Mutations in a Minibinder for a Helix-Turn-Helix Protein

The target is a DNA-binding helix-turn-helix protein from the Terrabacteria group, or possibly one domain of it.

Target sequence: MDYDKNYIEVAYNPEELNEIFIKEFISFRKENNLTQDLFSKYSGVSREKIARIECGTSSPSILSLLKILGPIGYTIKIEKVKNK

Starting binder sequence: QSAADFSEEEKDAILDFGAKNASSEEMDLIIDAEGKIGRKRFRDAVANVVASKGKEAEKQALNALIDEDYPDPKEAEKAKKAVEKLIDDYLAAQ

Folding the sequences together gives this model.
């Protein structure tokens, strides 16, 4: 499909972006040597809720993500979507 | 019956059952398998086993997907056991 190089590719959709986020969320947890139980302990968010985020059956609010990430010194930033 | 007869919500419900009922270790193994195989391929294969009510051919197809993406056979076996338990427990709860 031929597009002007100034257009964002049509292949970006919210579900693809969500899958990328979920993979990054899981990778972040594992890179910090956190189990779901330990993530739950630090955040006060239930292990079930963390598991549902990671399996994509729950769409967390930004506040929920900040409750999980804030205690370990992390936040959320808006960033430009890259071409895949 | 096949995964084609399942809505995306019905496929997601199988994984959500795991999030509610599986141990942290079991759920981590299930999520790792999904990440390696790919969400669509993994959830379709799981739904095929559920739709067939645990038919061996569908279990073997799912296990073949796990073997494709797990170079370490010991890790593949852990993933297979966790995924099989998820499906068995889901079917038993129906």
């Amino acid at each position: 499909m031929d597009y002007d190089k100034n257009y964002i590719e049509v292949a970006y959709n919210p579900e693809e972006l969500n899958e990328i986020f979920i993979k990054e969320f899981i990778s972040f947890r594992k890179e910090n040597n956190l189990t779901q139980d330990l993530f739950s302990k630090y955040s006060g968010v239930s292990r079930e809720k963390i598991a549902r985020i990671e399996c994509g059956t729950s769409s967390p609010s930004i506040l929920s993500l900040l409750k999980i990430l804030g205690p370990i010194g992390y936040t959320i930033k808006i960033e430009k979507v890259k071409n895949k | 019956q096949s995964a084609a007869d399942f809505s995306e919500e019905e496929k997601d419900a199988i994984l959500d059952f795991g999030a509610k009922n599986a141990s942290s270790e079991e759920m981590d193994l299930i999520i790792d398998a999904e990440g390696k195989i790919g969400r669509k391929r993994f959830r379709d294969a799981v739904a095929n086993v559920v739709a067939s009510k645990g038919k061996e051919a569908e279990k073997q197809a799912l296990n073949a997907l796990i073997d494709e993406d797990y170079p370490d056979p010991k890790e593949a076996e852990k993933a297979k056991k966790a995924v099989e338990k998820l499906i068995d427990d889901y079917l038993a709860a129906q």

Every structure here is predicted, and every effect comes from comparing computed interfaces rather than from measurement.

Mutant 1. Swap in Asp28Ala and the binder is predicted to end up weaker than the incumbent, the best design so far, which here is the starting sequence. Asp28, in the binder's second helix, forms salt bridges with target Arg29 and Lys30, although it also lies near the like charge of target Glu54. The mutant has no reliably modelled pose. Alanine removes repulsion and attraction together, and the attraction probably matters more.

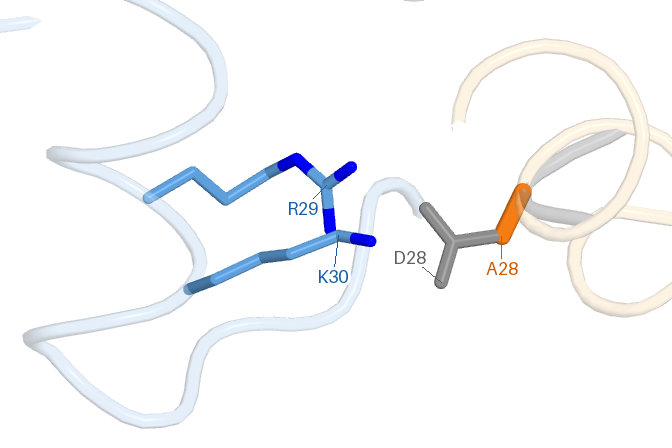
Asp28Ala overlaid on the incumbent's pose near target Arg29 and Lys30, with the old side chain in gray, the new one in orange and target residues in blue. Here and below, any dashes link polar atoms that lie close in one sampled model; only those that persist from model to model count as bonds in the text.

Mutant 2. For Asp12Thr, the computed affinity shows no real departure from the incumbent. Asp12, in the first helix, rests against target Thr57, and threonine does the same. This contact appears not to need a negative charge. The incumbent keeps its aspartate.

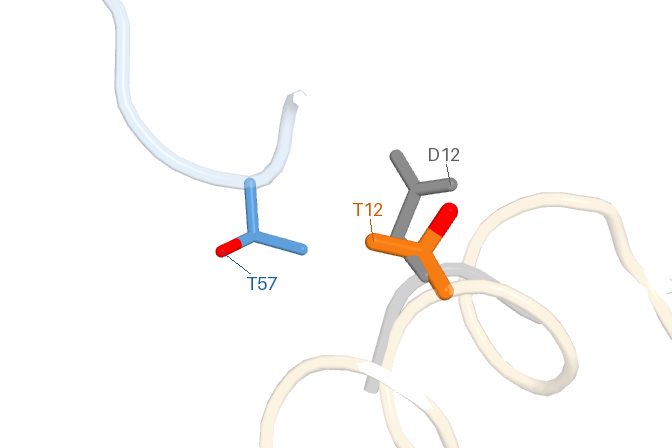
Asp12Thr beside target Thr57.

Mutant 3. The Ala19Asn variant is predicted to bind the target less tightly than the incumbent does. Ala19, in the first helix, lies against target Ala51 and Arg52, and its backbone hydrogen-bonds to target Arg47. With asparagine, the binder's placement becomes uncertain. A site that suits a methyl group may lack room for a larger, polar amide.

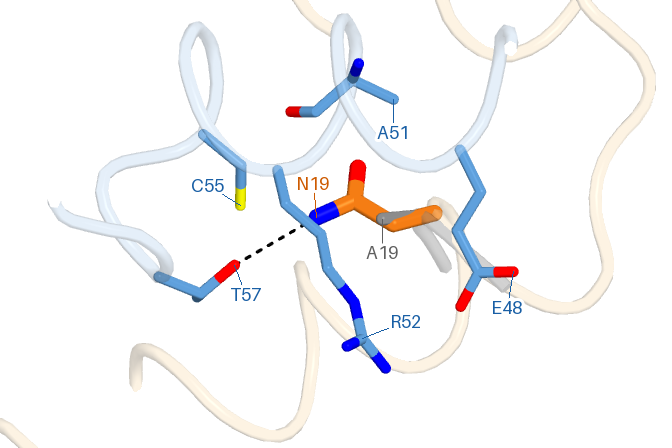
Ala19Asn among target Glu48, Ala51, Arg52, Cys55 and Thr57.

Mutant 4. After Lys20Glu/Met27Pro, modelled binding moves downward relative to the incumbent. Lys20, in the first helix, leans on target Glu48, while Met27, in the second, meets target Cys55. The mutant yields no dependable pose. Glutamate would put a negative charge beside another, and proline, lacking a backbone NH, tends to disrupt helices. Either could be responsible.

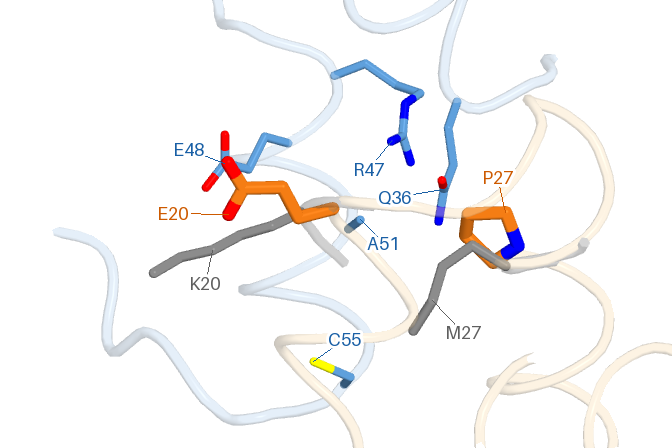
Lys20Glu/Met27Pro superimposed on the incumbent's pose, with target Gln36, Arg47, Glu48, Ala51 and Cys55.

Mutant 5. Put in Asp32Gln and the result is a weaker binder, by prediction. Asp32, in the second helix, makes a salt bridge with target Lys30. Glutamine can hydrogen-bond but carries no charge, and the mutant cannot be placed with confidence. The lost ion pair is a plausible cause, though the longer side chain may also contribute.

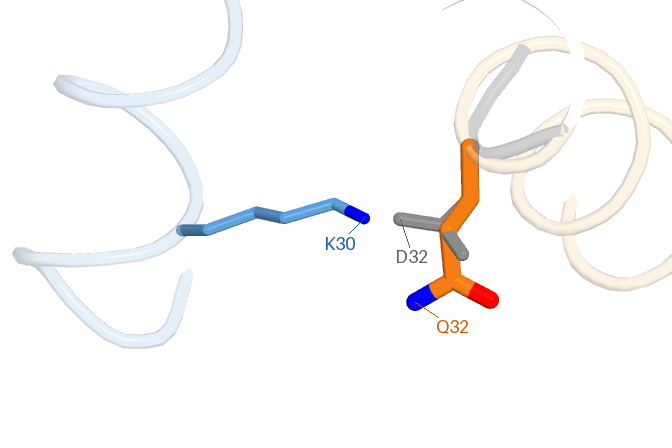
Asp32Gln overlaid on the incumbent's pose beside target Lys30.

Mutant 6. With Asp16Phe/Ser24Ala, the expected affinity declines from that of the incumbent. Asp16, in the first helix, fits against target Arg52 and Thr57, forming a salt bridge with the former and a hydrogen bond with the latter. Ser24, in the second helix, only grazes target Gln36, Asp37 and Arg47. No convincing pose emerges for the mutant. Phenylalanine can reproduce neither polar bond of Asp16, which makes it the likelier cause, but the mutations are not tested apart.

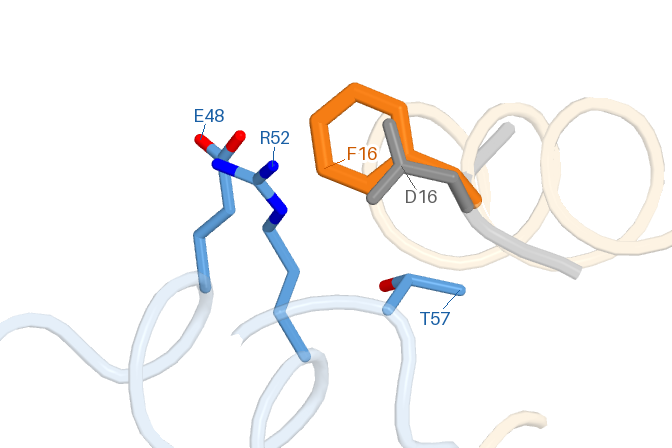
Asp16Phe superimposed on the incumbent's pose near target Glu48, Arg52 and Thr57.

Mutant 7. The Ala22Gln/Ile31Trp variant forms a looser predicted complex than the incumbent. Ala22, in the loop between the first two helices, hydrogen-bonds through its backbone to target Arg47. Ile31, in the second helix, nestles against target Ile26 and Glu54. The mutant's binding position is unresolved. Tryptophan may be too bulky for this site, or glutamine may disturb the loop.

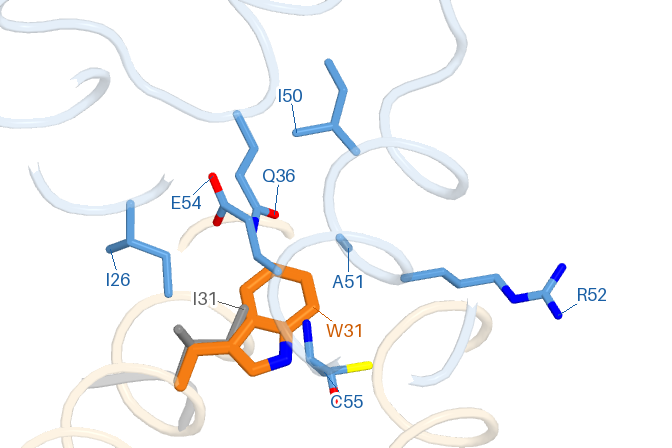
Ile31Trp overlaid on the incumbent's pose, with target Ile26, Gln36, Ile50, Ala51, Arg52, Glu54 and Cys55.

Mutant 8. Per the model, binding after Leu15Val moves neither up nor down to any clear degree. Leu15, in the first helix, packs against target Cys55, which the shorter valine scarcely reaches. Binder Asp12 also loses its packing with target Thr57, binder Asp16 its packing with target Arg52, and binder Ala19 its backbone hydrogen bond to target Arg47. These losses do not explain the level outcome. Leucine stays.

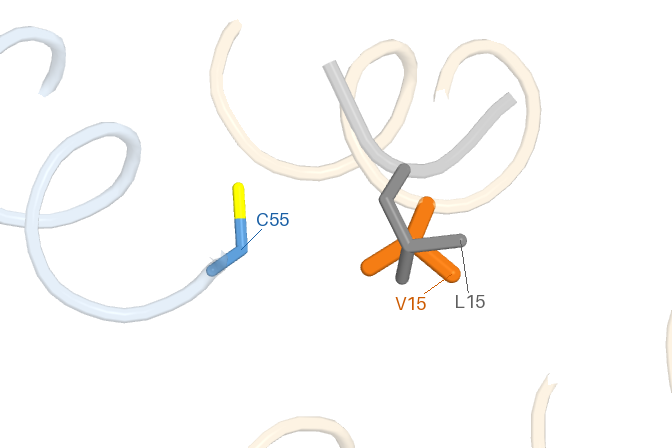
Leu15Val beside target Cys55.

Mutant 9. Swap in Ser24Asp and the binder ends up stronger in the prediction. Where serine only brushes the target, aspartate hydrogen-bonds to target Thr35 and the backbone of target Asp37, and forms a salt bridge with target Arg47. Elsewhere, binder Glu34 now meets target Cys55 and binder Arg39 pairs with target Glu19, while binder Asp28 loses its salt bridge to target Lys30. The new polar bonds seem to outweigh that loss and the nearby negative charge of target Asp37. This mutant becomes the incumbent.

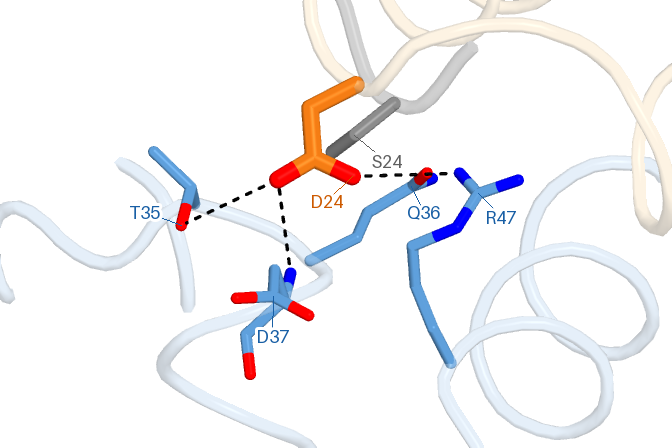
Ser24Asp with target Thr35, Gln36, Asp37 and Arg47.

Mutant 10. For Ala19Gln, the computed affinity falls far below the incumbent's. Alanine's fit against target Ala51 and Arg52 and its backbone bond to target Arg47 give way to a complex with no trustworthy pose. Asparagine and glutamine have now both fared poorly here, suggesting that this close approach of the first helix cannot accommodate a larger polar group.

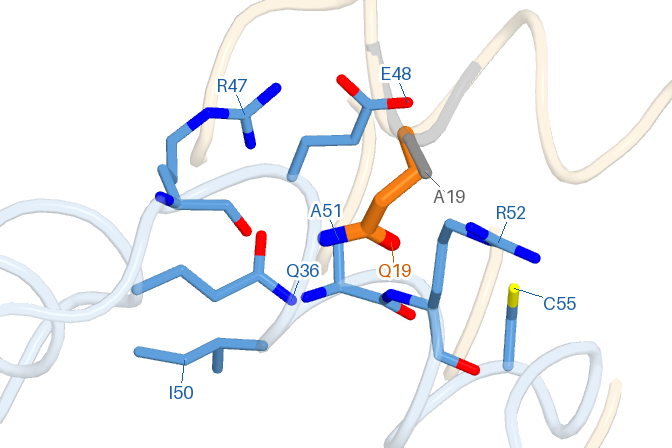
Ala19Gln superimposed on the incumbent's pose, with target Gln36, Arg47, Glu48, Ile50, Ala51, Arg52 and Cys55.

Mutant 11. The Asp28Glu variant is predicted to bind far less tightly than the incumbent. Asp28 pairs with target Arg29 while sitting close to target Glu54. Glutamate keeps the charge and adds only a methylene group, yet the pose becomes unreliable. Taken with Asp28Ala, this suggests that the site needs a carboxylate at the right distance; a longer one might miss target Arg29 or come too near target Glu54.

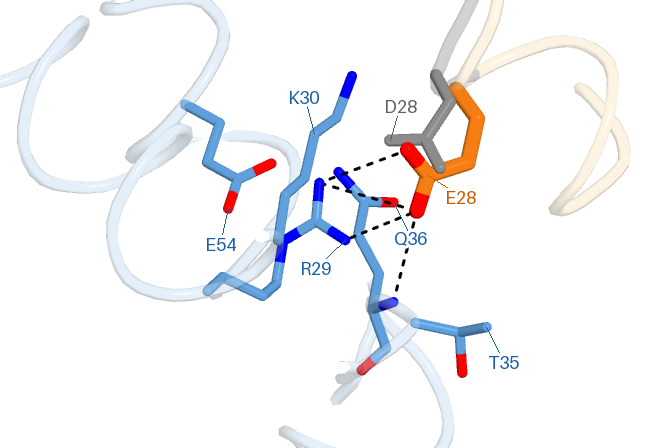
Asp28Glu among target Arg29, Lys30, Thr35, Gln36 and Glu54.

Mutant 12. After Asp24Asn/Glu34Gln, both in the second helix, modelled binding moves upward. Asn24 gives up the salt bridge to target Arg47 and the hydrogen bond to target Thr35, against which it now packs. It keeps the bond to the backbone of target Asp37 and gains packing and further hydrogen bonding with that residue, which aspartate had faced with a like charge. Gln34 hydrogen-bonds to the backbone of target Cys55, where glutamate only packed. Binder Arg39 loses its own bond to that backbone, and the backbone of binder Ser23 gains one to target Arg47. Amides can donate hydrogen bonds that carboxylates cannot, which may help at either site, but neither mutation can be credited alone. Both pass into the new incumbent.

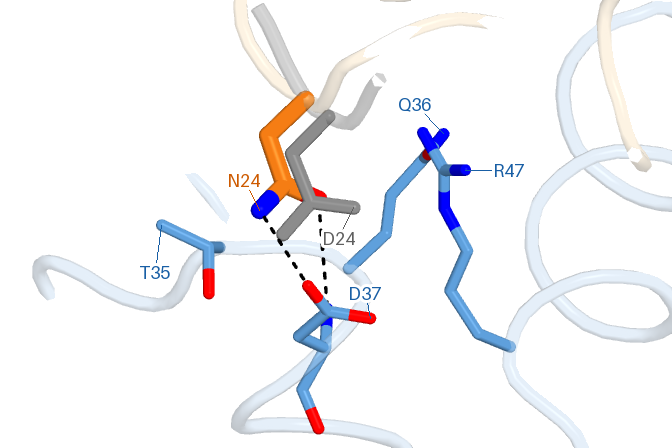
Asp24Asn with target Thr35, Gln36, Asp37 and Arg47.

Mutant 13. Introduce Ile31Leu and the binder is expected to be stronger than the incumbent. Leucine touches the same target residues as isoleucine, Ile26, Glu54 and Cys55, so the differences lie around it. Binder Gln34 shifts its hydrogen bond from the backbone of target Cys55 to that of Glu54, and binder Arg39 gains packing with target Ile22. Binder Met27 leaves target Cys55, and binder Asp28 is no longer close to target Glu54. Leucine branches farther from the backbone and suits helices better, so it may let the second helix settle more favorably. The mutation is carried forward.

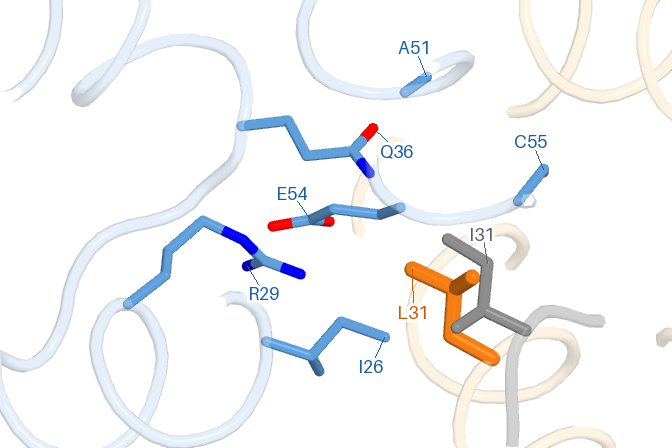
Ile31Leu among target Ile26, Arg29, Gln36, Ala51, Glu54 and Cys55.

Mutant 14. For Asp12Asn, the predicted affinity is about that of the incumbent. Asparagine rests against target Thr57 just as aspartate does. As with threonine, removing the charge seems to matter little, and Asp12 remains.

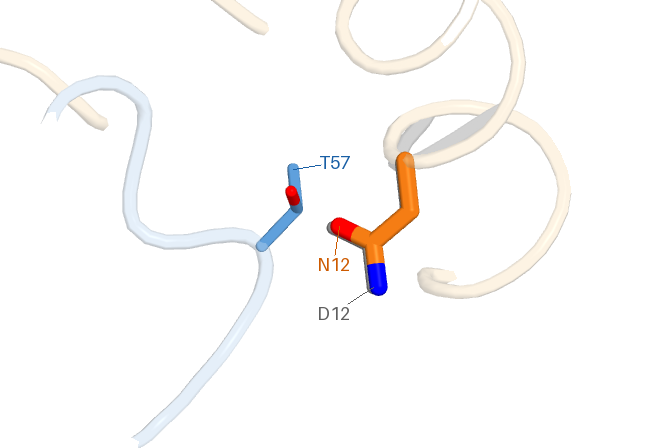
Asp12Asn beside target Thr57.

Mutant 15. The modelled complex with the Arg43Ala variant is about as tight as the incumbent's. Arg43, in the third helix, hydrogen-bonds to the backbone of target Cys55 in the starting design, but by now merely skims target Thr57. Alanine makes no lasting contact. The backbone of binder Gly35 gains a hydrogen bond to target Lys23, while binder Arg39 loses its packing with target Ile22. Arg43 apparently contributes little at this stage, and the incumbent stands.

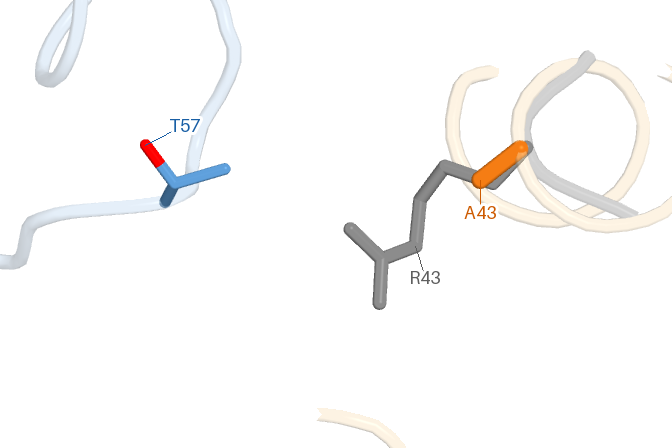
Arg43Ala near target Thr57.

Mutant 16. Per the model, Arg43Leu leaves binding roughly level with the incumbent. Leucine gives up arginine's faint contact with target Thr57 and finds no stable partner. Binder Gly35 again bonds to target Lys23, and binder Arg39 loses its packing with target Glu19 and Ile22 along with its salt bridge to Glu19. Those contacts may be dispensable, or offset by the new bond. The mutation is not kept.

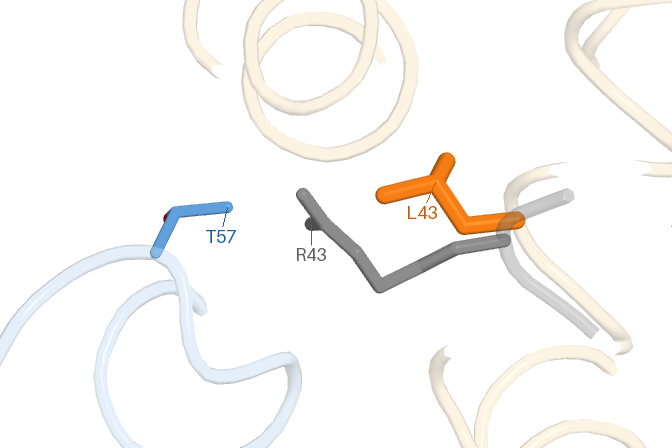
Arg43Leu near target Thr57.

The best design overall is mutant 13, which differs from the start by Ser24Asn/Ile31Leu/Glu34Gln. It is predicted to bind far better than the starting design, with a confidently modelled interface.

Final binder sequence: QSAADFSEEEKDAILDFGAKNASNEEMDLILDAQGKIGRKRFRDAVANVVASKGKEAEKQALNALIDEDYPDPKEAEKAKKAVEKLIDDYLAAQ

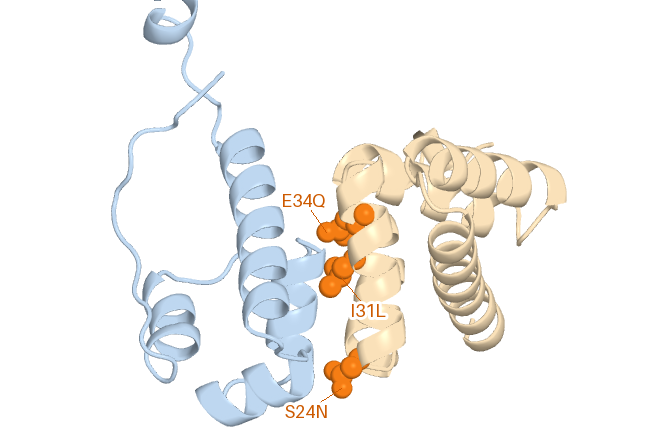
The final complex, with the target in pale blue, the binder in pale orange and the side chains that differ from the start as orange spheres.

Against this target, the predictions favor closely fitted side chains on the binder's first two helices. The clearest preferences are a small residue, alanine, at binder position 19 against target Ala51 and Arg52; aspartate at 28 facing target Arg29; and leucine over isoleucine at 31, against target Ile26, Glu54 and Cys55. Position 24 benefits from a polar group that reaches target Thr35 and Asp37, and the best result pairs asparagine there with glutamine at 34, which bonds to the target backbone. Binder Asp16, engaging target Arg52 and Thr57, and the backbone bonds from binder residues 22 and 23 to target Arg47 also look worth preserving, although their contributions are not isolated. Binder Arg39 extends the interface to target Glu19 and Ile22, with less evidence that it is needed.

Binder positions 12, 15 and 43 tolerate the substitutions tried without predicted gain. The predictions argue against amides at 19, against shortening or lengthening Asp28, and against glutamine at 32, though that position is tested only in the starting design. Phenylalanine at 16, glutamate at 20, glutamine at 22, proline at 27 and tryptophan at 31 also call for caution, but each appears only in a double mutant.